# Mutations of a minibinder against a DUF1579 domain-containing protein

The target was a DUF1579 domain-containing protein from Micromonosporaceae. Its site was a largely hydrophobic surface of strands and adjoining loops, interspersed with polar and charged residues.

Target sequence: MPRPSSLAVGAAFLADGPADGVDLSLFGQFTGSWALDCTEYDPDGSSSVRRGEWHFGYALAGRATTDVWILPGVEHGVSVRFPDPGAGPGIWRSTWVGPGRHRTHTFRAARVGEQIVLDGGDLRWTFSDIGANEFRWRNEARQPDGTWHVQQTFQVWRQA

Starting minibinder, 63 residues: MADLTPLEREILEASRALLIEMRRQLREREAAAGGRDAMQPFSREMLEAIEISLEAIEEVLRS

Predicted starting complex, target first:
Amino acid sequence: MPRPSSLAVGAAFLADGPADGVDLSLFGQFTGSWALDCTEYDPDGSSSVRRGEWHFGYALAGRATTDVWILPGVEHGVSVRFPDPGAGPGIWRSTWVGPGRHRTHTFRAARVGEQIVLDGGDLRWTFSDIGANEFRWRNEARQPDGTWHVQQTFQVWRQA
Amino acid sequence: MADLTPLEREILEASRALLIEMRRQLREREAAAGGRDAMQPFSREMLEAIEISLEAIEEVLRS
């Protein structure tokens, strides 16, 4: 690869598509660029909305997908996601890193009904209402009483 | 390409950190299997791809 793109994660290790015989469709369906509205919820029920962007592609010689999530001026994060057949049929491993805070979260990911659910123990991330040009996403944290609280939601739509 | 913007550099550094953690995880599998050749083929190919990608990313970050 001669030079990185302006979205540097893509340029350094991107692949054109899945390797032969590798099914990356679980997250590969999102390949391309998306805009999003991120709603963040405070514990008191108040919320704020920010516009962001999300870019998905293939990586690691077609053996993984990768994506970059950006809230301009606020935060960004990177994920790499790949099938993990040793963990069970249909199971993926998905790792997210937030560079500004050195946070790392690792999830087991799978399709559950019409959704994709990422189980990180006390964190759960969910892709829902998935269509070719739109989807929703939510970030939930387990509470001491065992219930789940929504920390963020995204409304996401594909850009040209 | 021109110089990386600060945001592009931060994203690339996050990608590097992520791949380093993935390499660590897959090297644990390598050790548990008894070596690179004994790994499940998908895991071996992933580890090899990570190693190549890290070299490429580190080259870009040095510029």

Binder helix 1 lay across target strand residues including Val68, Val78, Val80 and Arg93, while helix 2 met the target's Phe13, Leu60 and Arg63. All structures and effects on binding were estimates from structure prediction, and none was measured. Each mutant was made from the current lead, initially the starting design, and compared with it.

(1) With R29E + A49E on the binder, predicted affinity increased greatly. Binder Arg29 had formed a salt bridge with target Asp84 but sat near the like-charged target Arg93; Glu29 paired with Arg93 instead. On helix 2, Glu49 kept the alanine's contact with target Leu60 and added Ala61. Better charge matching may have helped, but neither mutation was tested alone. Both were carried forward.

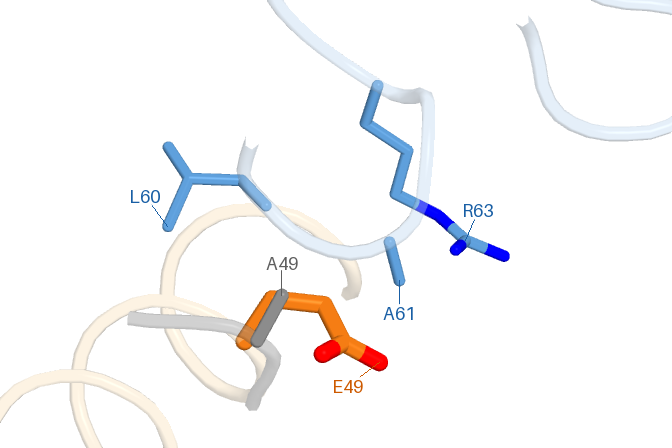
A49E beside target Leu60, Ala61 and Arg63, with the old side chain gray, the new one orange and target residues blue. Here and below, any dashes link polar atoms that lie close in one sampled model; the text counts only contacts that most of the models share.

(2) L18W was predicted to be strongly destabilizing for binding. Leu18, on binder helix 1, had nestled among target Val78, Ser79, Val80, Thr95 and Val97. With tryptophan there, the binder could not be placed reliably, suggesting that this patch had no room for an indole ring.

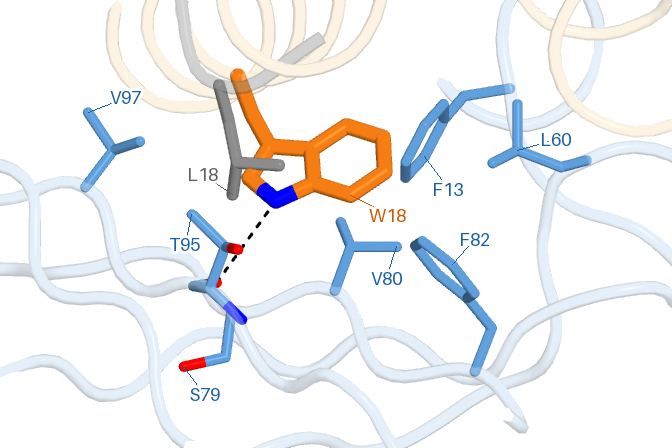
L18W among target residues including Ser79, Val80, Thr95 and Val97.

(3) When the binder carried Q25D, the complex was expected to form far less readily. Gln25 on helix 1 had hydrogen-bonded to target Arg93 and Thr106. The shorter aspartate formed a salt bridge with Arg93 but lost Thr106, and the charge pair apparently could not replace the amide's hydrogen bonds.

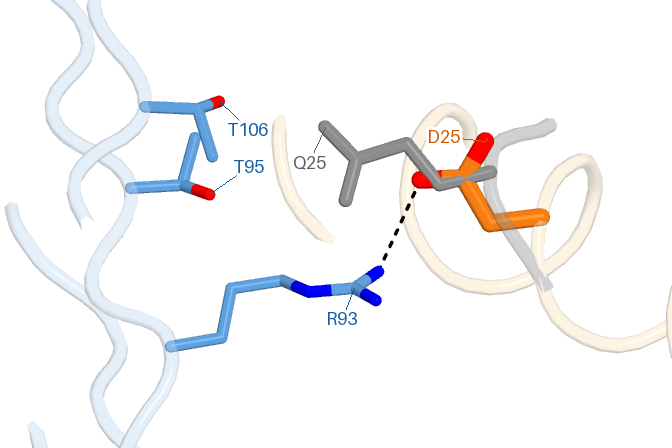
Q25D with target Arg93, Thr95 and Thr106.

(4) Against the target, F42D made for an essentially unchanged binder in the predictions. Phe42 on helix 2 had rested against target Val22, Arg63, Phe82, Pro83 and Pro85, whereas aspartate only grazed Arg63 and Pro85. The ring's broad contact therefore seemed to contribute little. The current lead was kept.

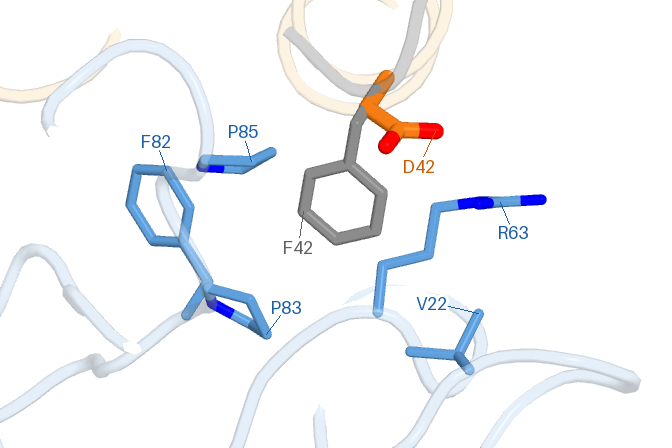
F42D with target Val22, Arg63, Phe82, Pro83 and Pro85.

(5) Under L18M + E49K, computed affinity moved sharply downward. Binder Met18 retained only target Val80 and Val97 from the leucine's patch. Binder Lys49 still touched target Leu60 and Ala61 but brought a positive charge close to Arg63. Poorer packing, repulsion or both could have been responsible.

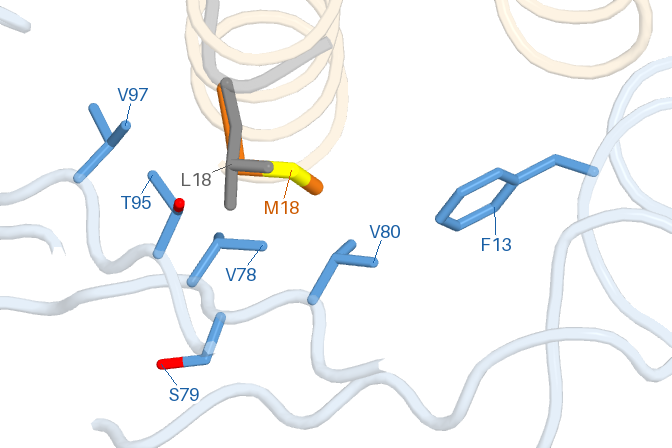
L18M with target residues including Val78, Val80, Thr95 and Val97.

(6) With E10Q on the binder, predicted affinity roughly matched that of the current lead. Both side chains lay against target His76 from helix 1, so this contact did not appear to need a negative charge. The mutation was not retained.

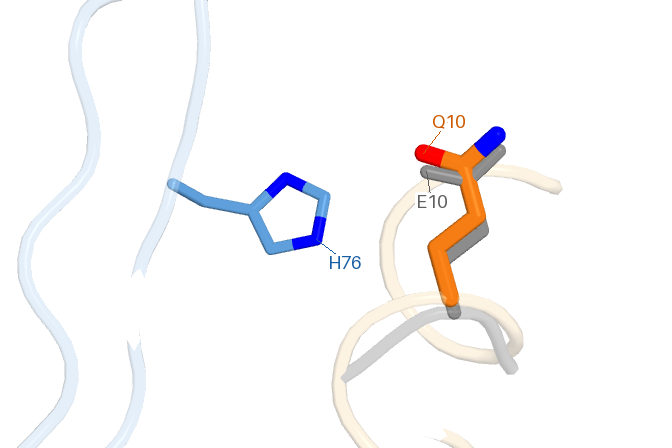
E10Q beside target His76.

(7) L18Y was computed to be strongly destabilizing for binding. As with tryptophan, no dependable arrangement of the complex emerged. Together, these mutants suggested that the target surface around Val78, Val80 and Val97 suited the branched aliphatic leucine much better than a large aromatic ring.

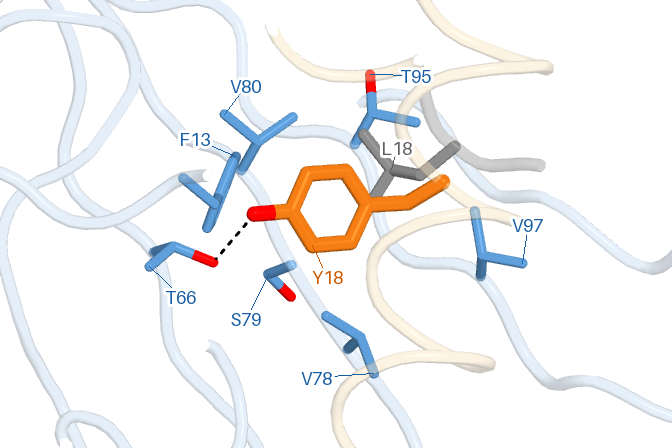
L18Y with target residues including Thr66, Val78, Val80 and Val97.

(8) When the binder carried M46W, the complex was expected to form less readily. Met46 on helix 2 had contacted target Leu60, Arg63 and Phe82. Tryptophan hydrogen-bonded to the Arg63 backbone and reached Pro83 and Asp84, but left Leu60. Contacts along binder helix 1 also shifted, suggesting that the added bulk altered how the binder sat.

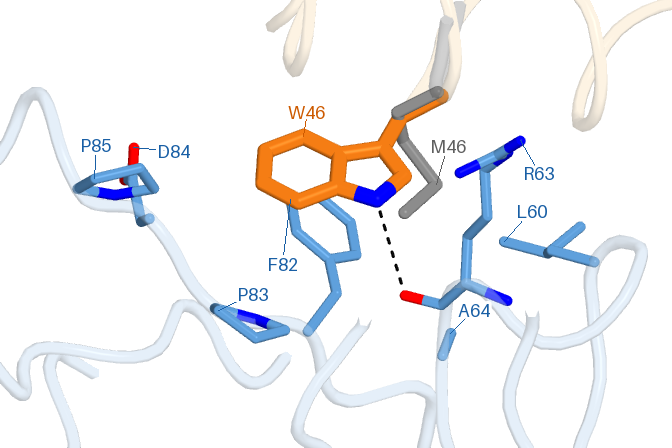
M46W with target residues including Leu60, Arg63, Phe82, Pro83 and Asp84.

(9) I11M made for a worse predicted binder. Ile11 on helix 1 had leaned on target Val68; methionine kept that contact and added His76, while binder Leu18 lost target Thr95. The longer, more flexible side chain may have disturbed the fit farther along the helix.

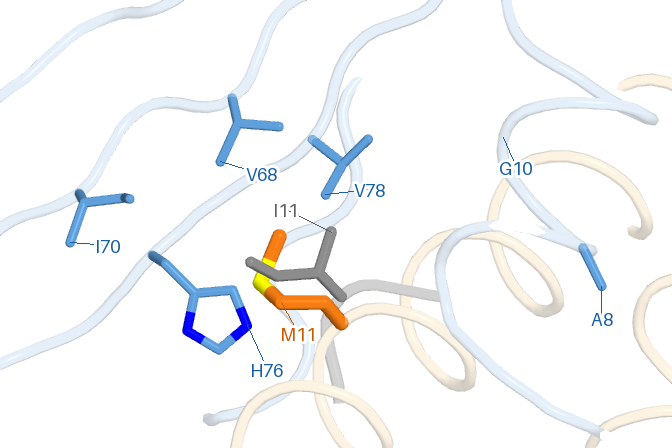
I11M with target residues including Val68, Ile70, His76 and Val78.

(10) Under F42R, modelled affinity hardly moved. Binder Arg42 exchanged the phenylalanine's packing for a hydrogen bond to the backbone of target Gly21. Since either charge was accepted there, the position appeared permissive. Phe42 stayed in the current lead.

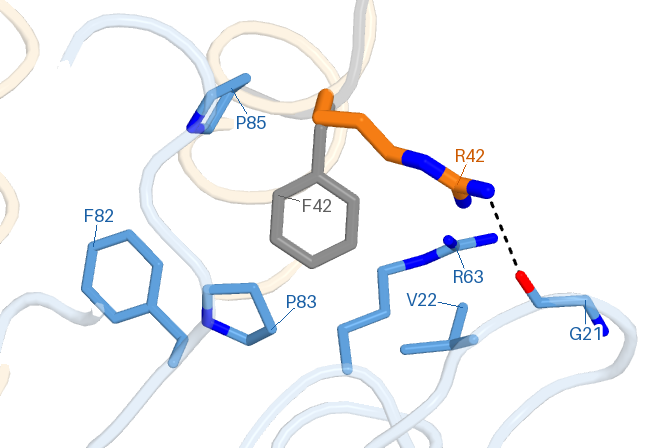
F42R with target residues including Gly21, Val22, Arg63 and Pro85.

(11) With E48R + I57M on helix 2, predicted affinity was about level with the current lead. Neither glutamate nor arginine at binder position 48 engaged the target consistently. Met57 reached target Phe13, where Ile57 had made no steady contact in the current lead, but binder Glu45 lost its salt bridge to target Arg63. These changes may have been minor or offsetting, and neither mutation was kept.

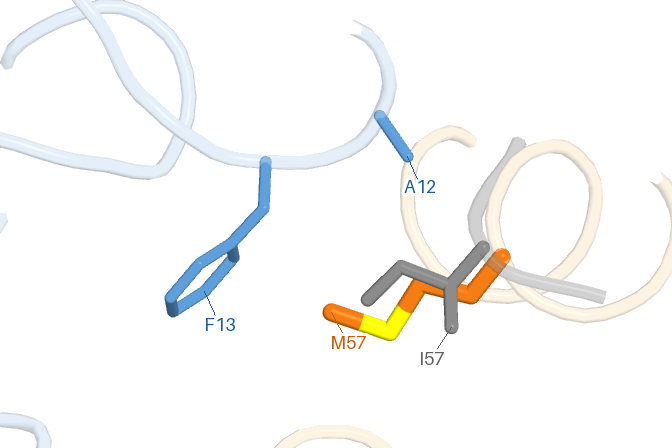
I57M beside target Ala12 and Phe13.

(12) E10H + F42D was predicted to be neutral for binding. Binder His10 only brushed target His76, against which the glutamate had rested, and Asp42 held none of the phenylalanine's contacts. This again suggested that neither position bore much of the interface. The current lead was unchanged.

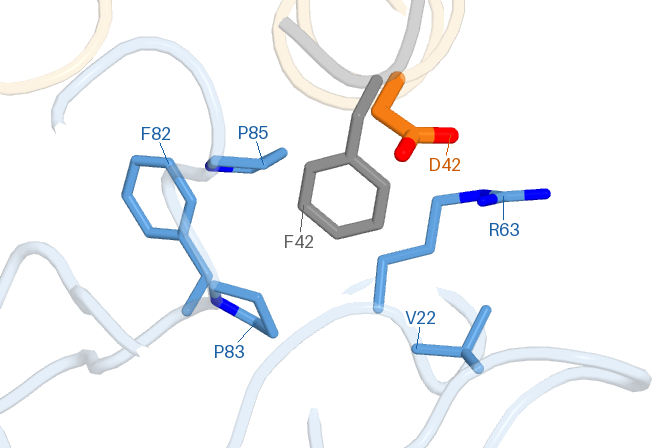
F42D near target Val22, Arg63, Phe82, Pro83 and Pro85.

(13) When the binder carried M22V, the complex was expected to form more readily. Met22 on helix 1 had touched target Val80 and Phe82. Valine touched Phe82 and Thr95, and binder Leu18 additionally reached target Trp96. The compact side chain may have let the helix settle more closely against the strands. M22V joined the current lead.

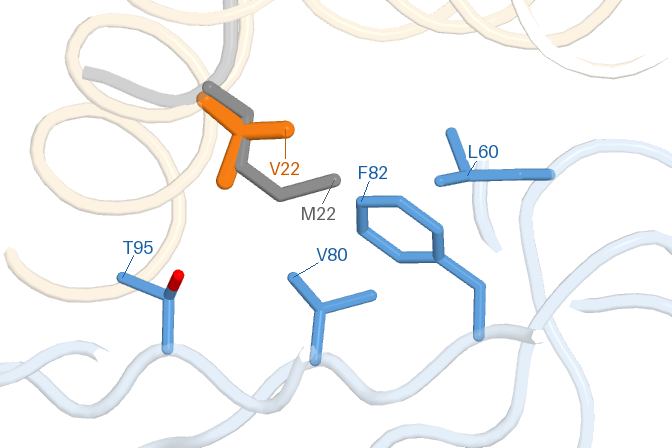
M22V with target Leu60, Val80, Phe82 and Thr95.

(14) I50W made for a far worse predicted binder. On helix 2, tryptophan kept the isoleucine's contact with target Leu60 and added Phe82. However, binder Met46 lost Leu60 and binder Phe42 lost Phe82, so the large ring probably crowded its neighbours on this surface.

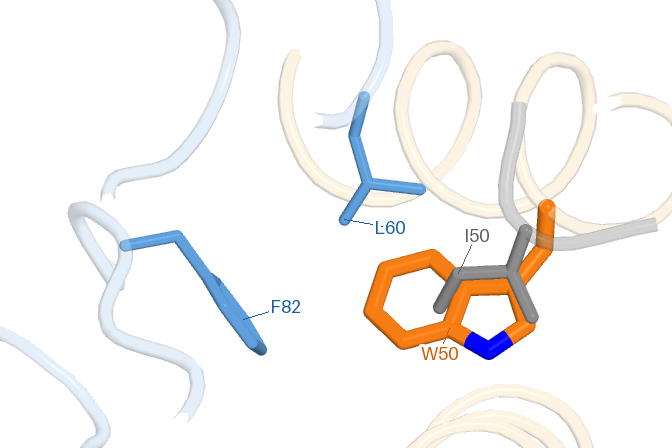
I50W beside target Leu60 and Phe82.

(15) Under Q25W, computed affinity moved downward. Tryptophan lay against target Phe82, Asp84 and Arg93 but gave up the glutamine's hydrogen bonds to Arg93 and Thr106. The salt bridge from binder Glu29 to Arg93 also disappeared. As with Q25D, disruption of this polar network was a plausible cause.

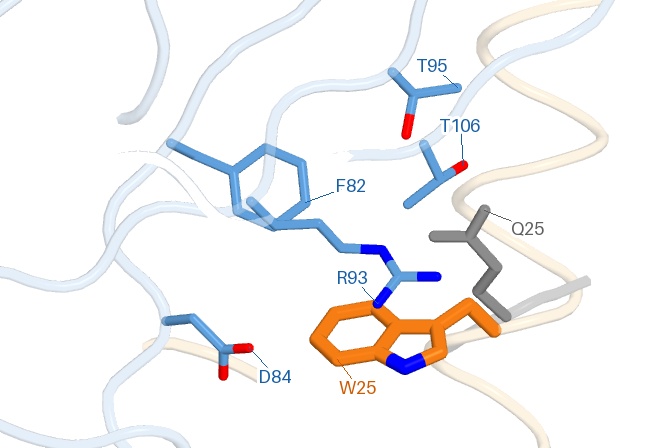
Q25W with target Phe82, Asp84, Arg93, Thr95 and Thr106.

(16) M46V was predicted to be stabilizing for binding. Binder Val46 retained target Phe82 while giving up the methionine's contacts with Leu60 and Arg63, so contacts alone did not explain the gain. Taken with M46W, the result suggested a preference for a small hydrophobic side chain here. M46V was carried forward.

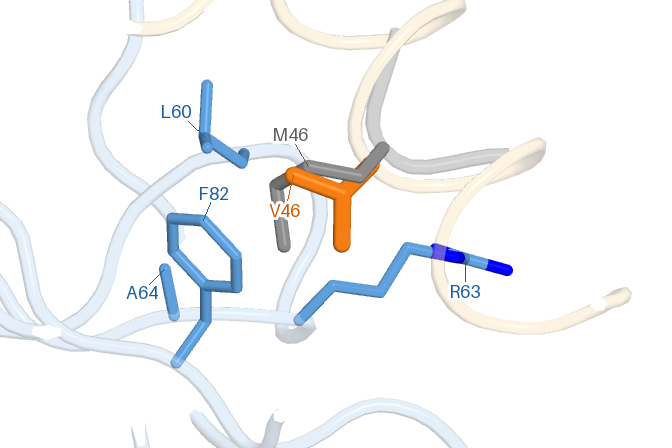
M46V with target Leu60, Arg63, Ala64 and Phe82.

(17) When the binder carried E45Q, the complex was expected to form about as readily. On helix 2, glutamine stayed against target Arg63 and replaced the salt bridge with a hydrogen bond, which apparently served as well. Glu45 was retained.

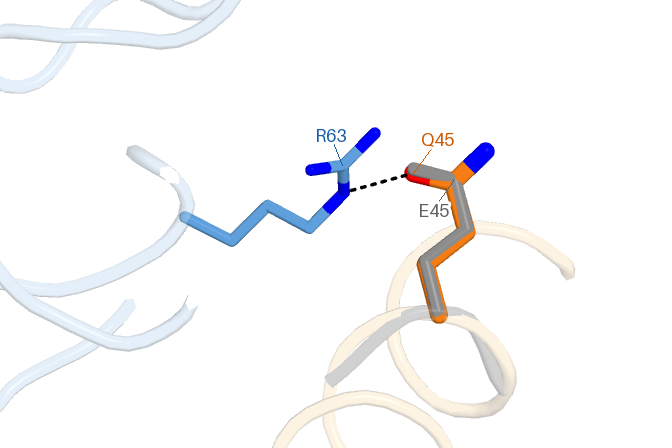
E45Q beside target Arg63.

(18) E8D made for an essentially unchanged binder in the predictions. Glu8, early in helix 1, had contacted target Val9, whereas aspartate only skimmed target Ser5, Ser6 and Leu7. This contact seemed dispensable, and the mutation was not adopted.

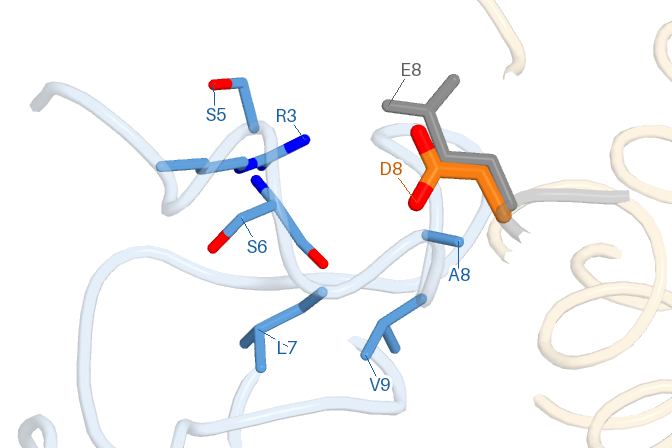
E8D with target residues including Ser5, Ser6, Leu7 and Val9.

The best design overall carried M22V + R29E + M46V + A49E. It was predicted to bind far better than the starting design, and its interface was modelled with confidence.

Final sequence: MADLTPLEREILEASRALLIEVRRQLREEEAAAGGRDAMQPFSREVLEEIEISLEAIEEVLRS

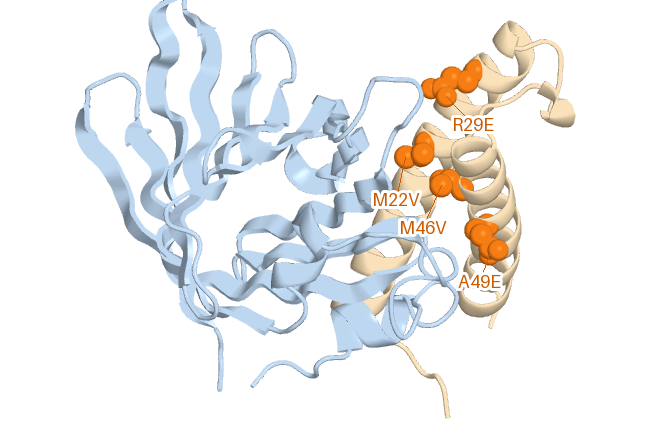
The whole final complex, with the target pale blue, the binder pale orange and the side chains that differ from the start as orange spheres.

For this target, the predictions favored an aliphatic core of modest size beside a specific polar network. Binder Leu18, on the target patch around Val78, Val80 and Val97, appeared central, since every mutant that replaced it fared far worse. Valine was preferred to methionine at binder positions 22 and 46, both against target Phe82. Isoleucine was the better residue tested at position 11, against target Val68, and at position 50, against target Leu60.

Among polar residues, the predictions favored binder Gln25, hydrogen-bonded to target Arg93 and Thr106. They also favored the combination of Glu29, paired with target Arg93, and Glu49, beside target Leu60 and Ala61, although their separate contributions were unresolved. Binder positions 8, 10, 42 and 45 tolerated the mutations tried, as did 48 and 57 together. The changes to avoid were large aromatic rings at positions 18, 25, 46 and 50, aspartate at 25, methionine at 11 and possibly a positive charge at 49, near target Arg63.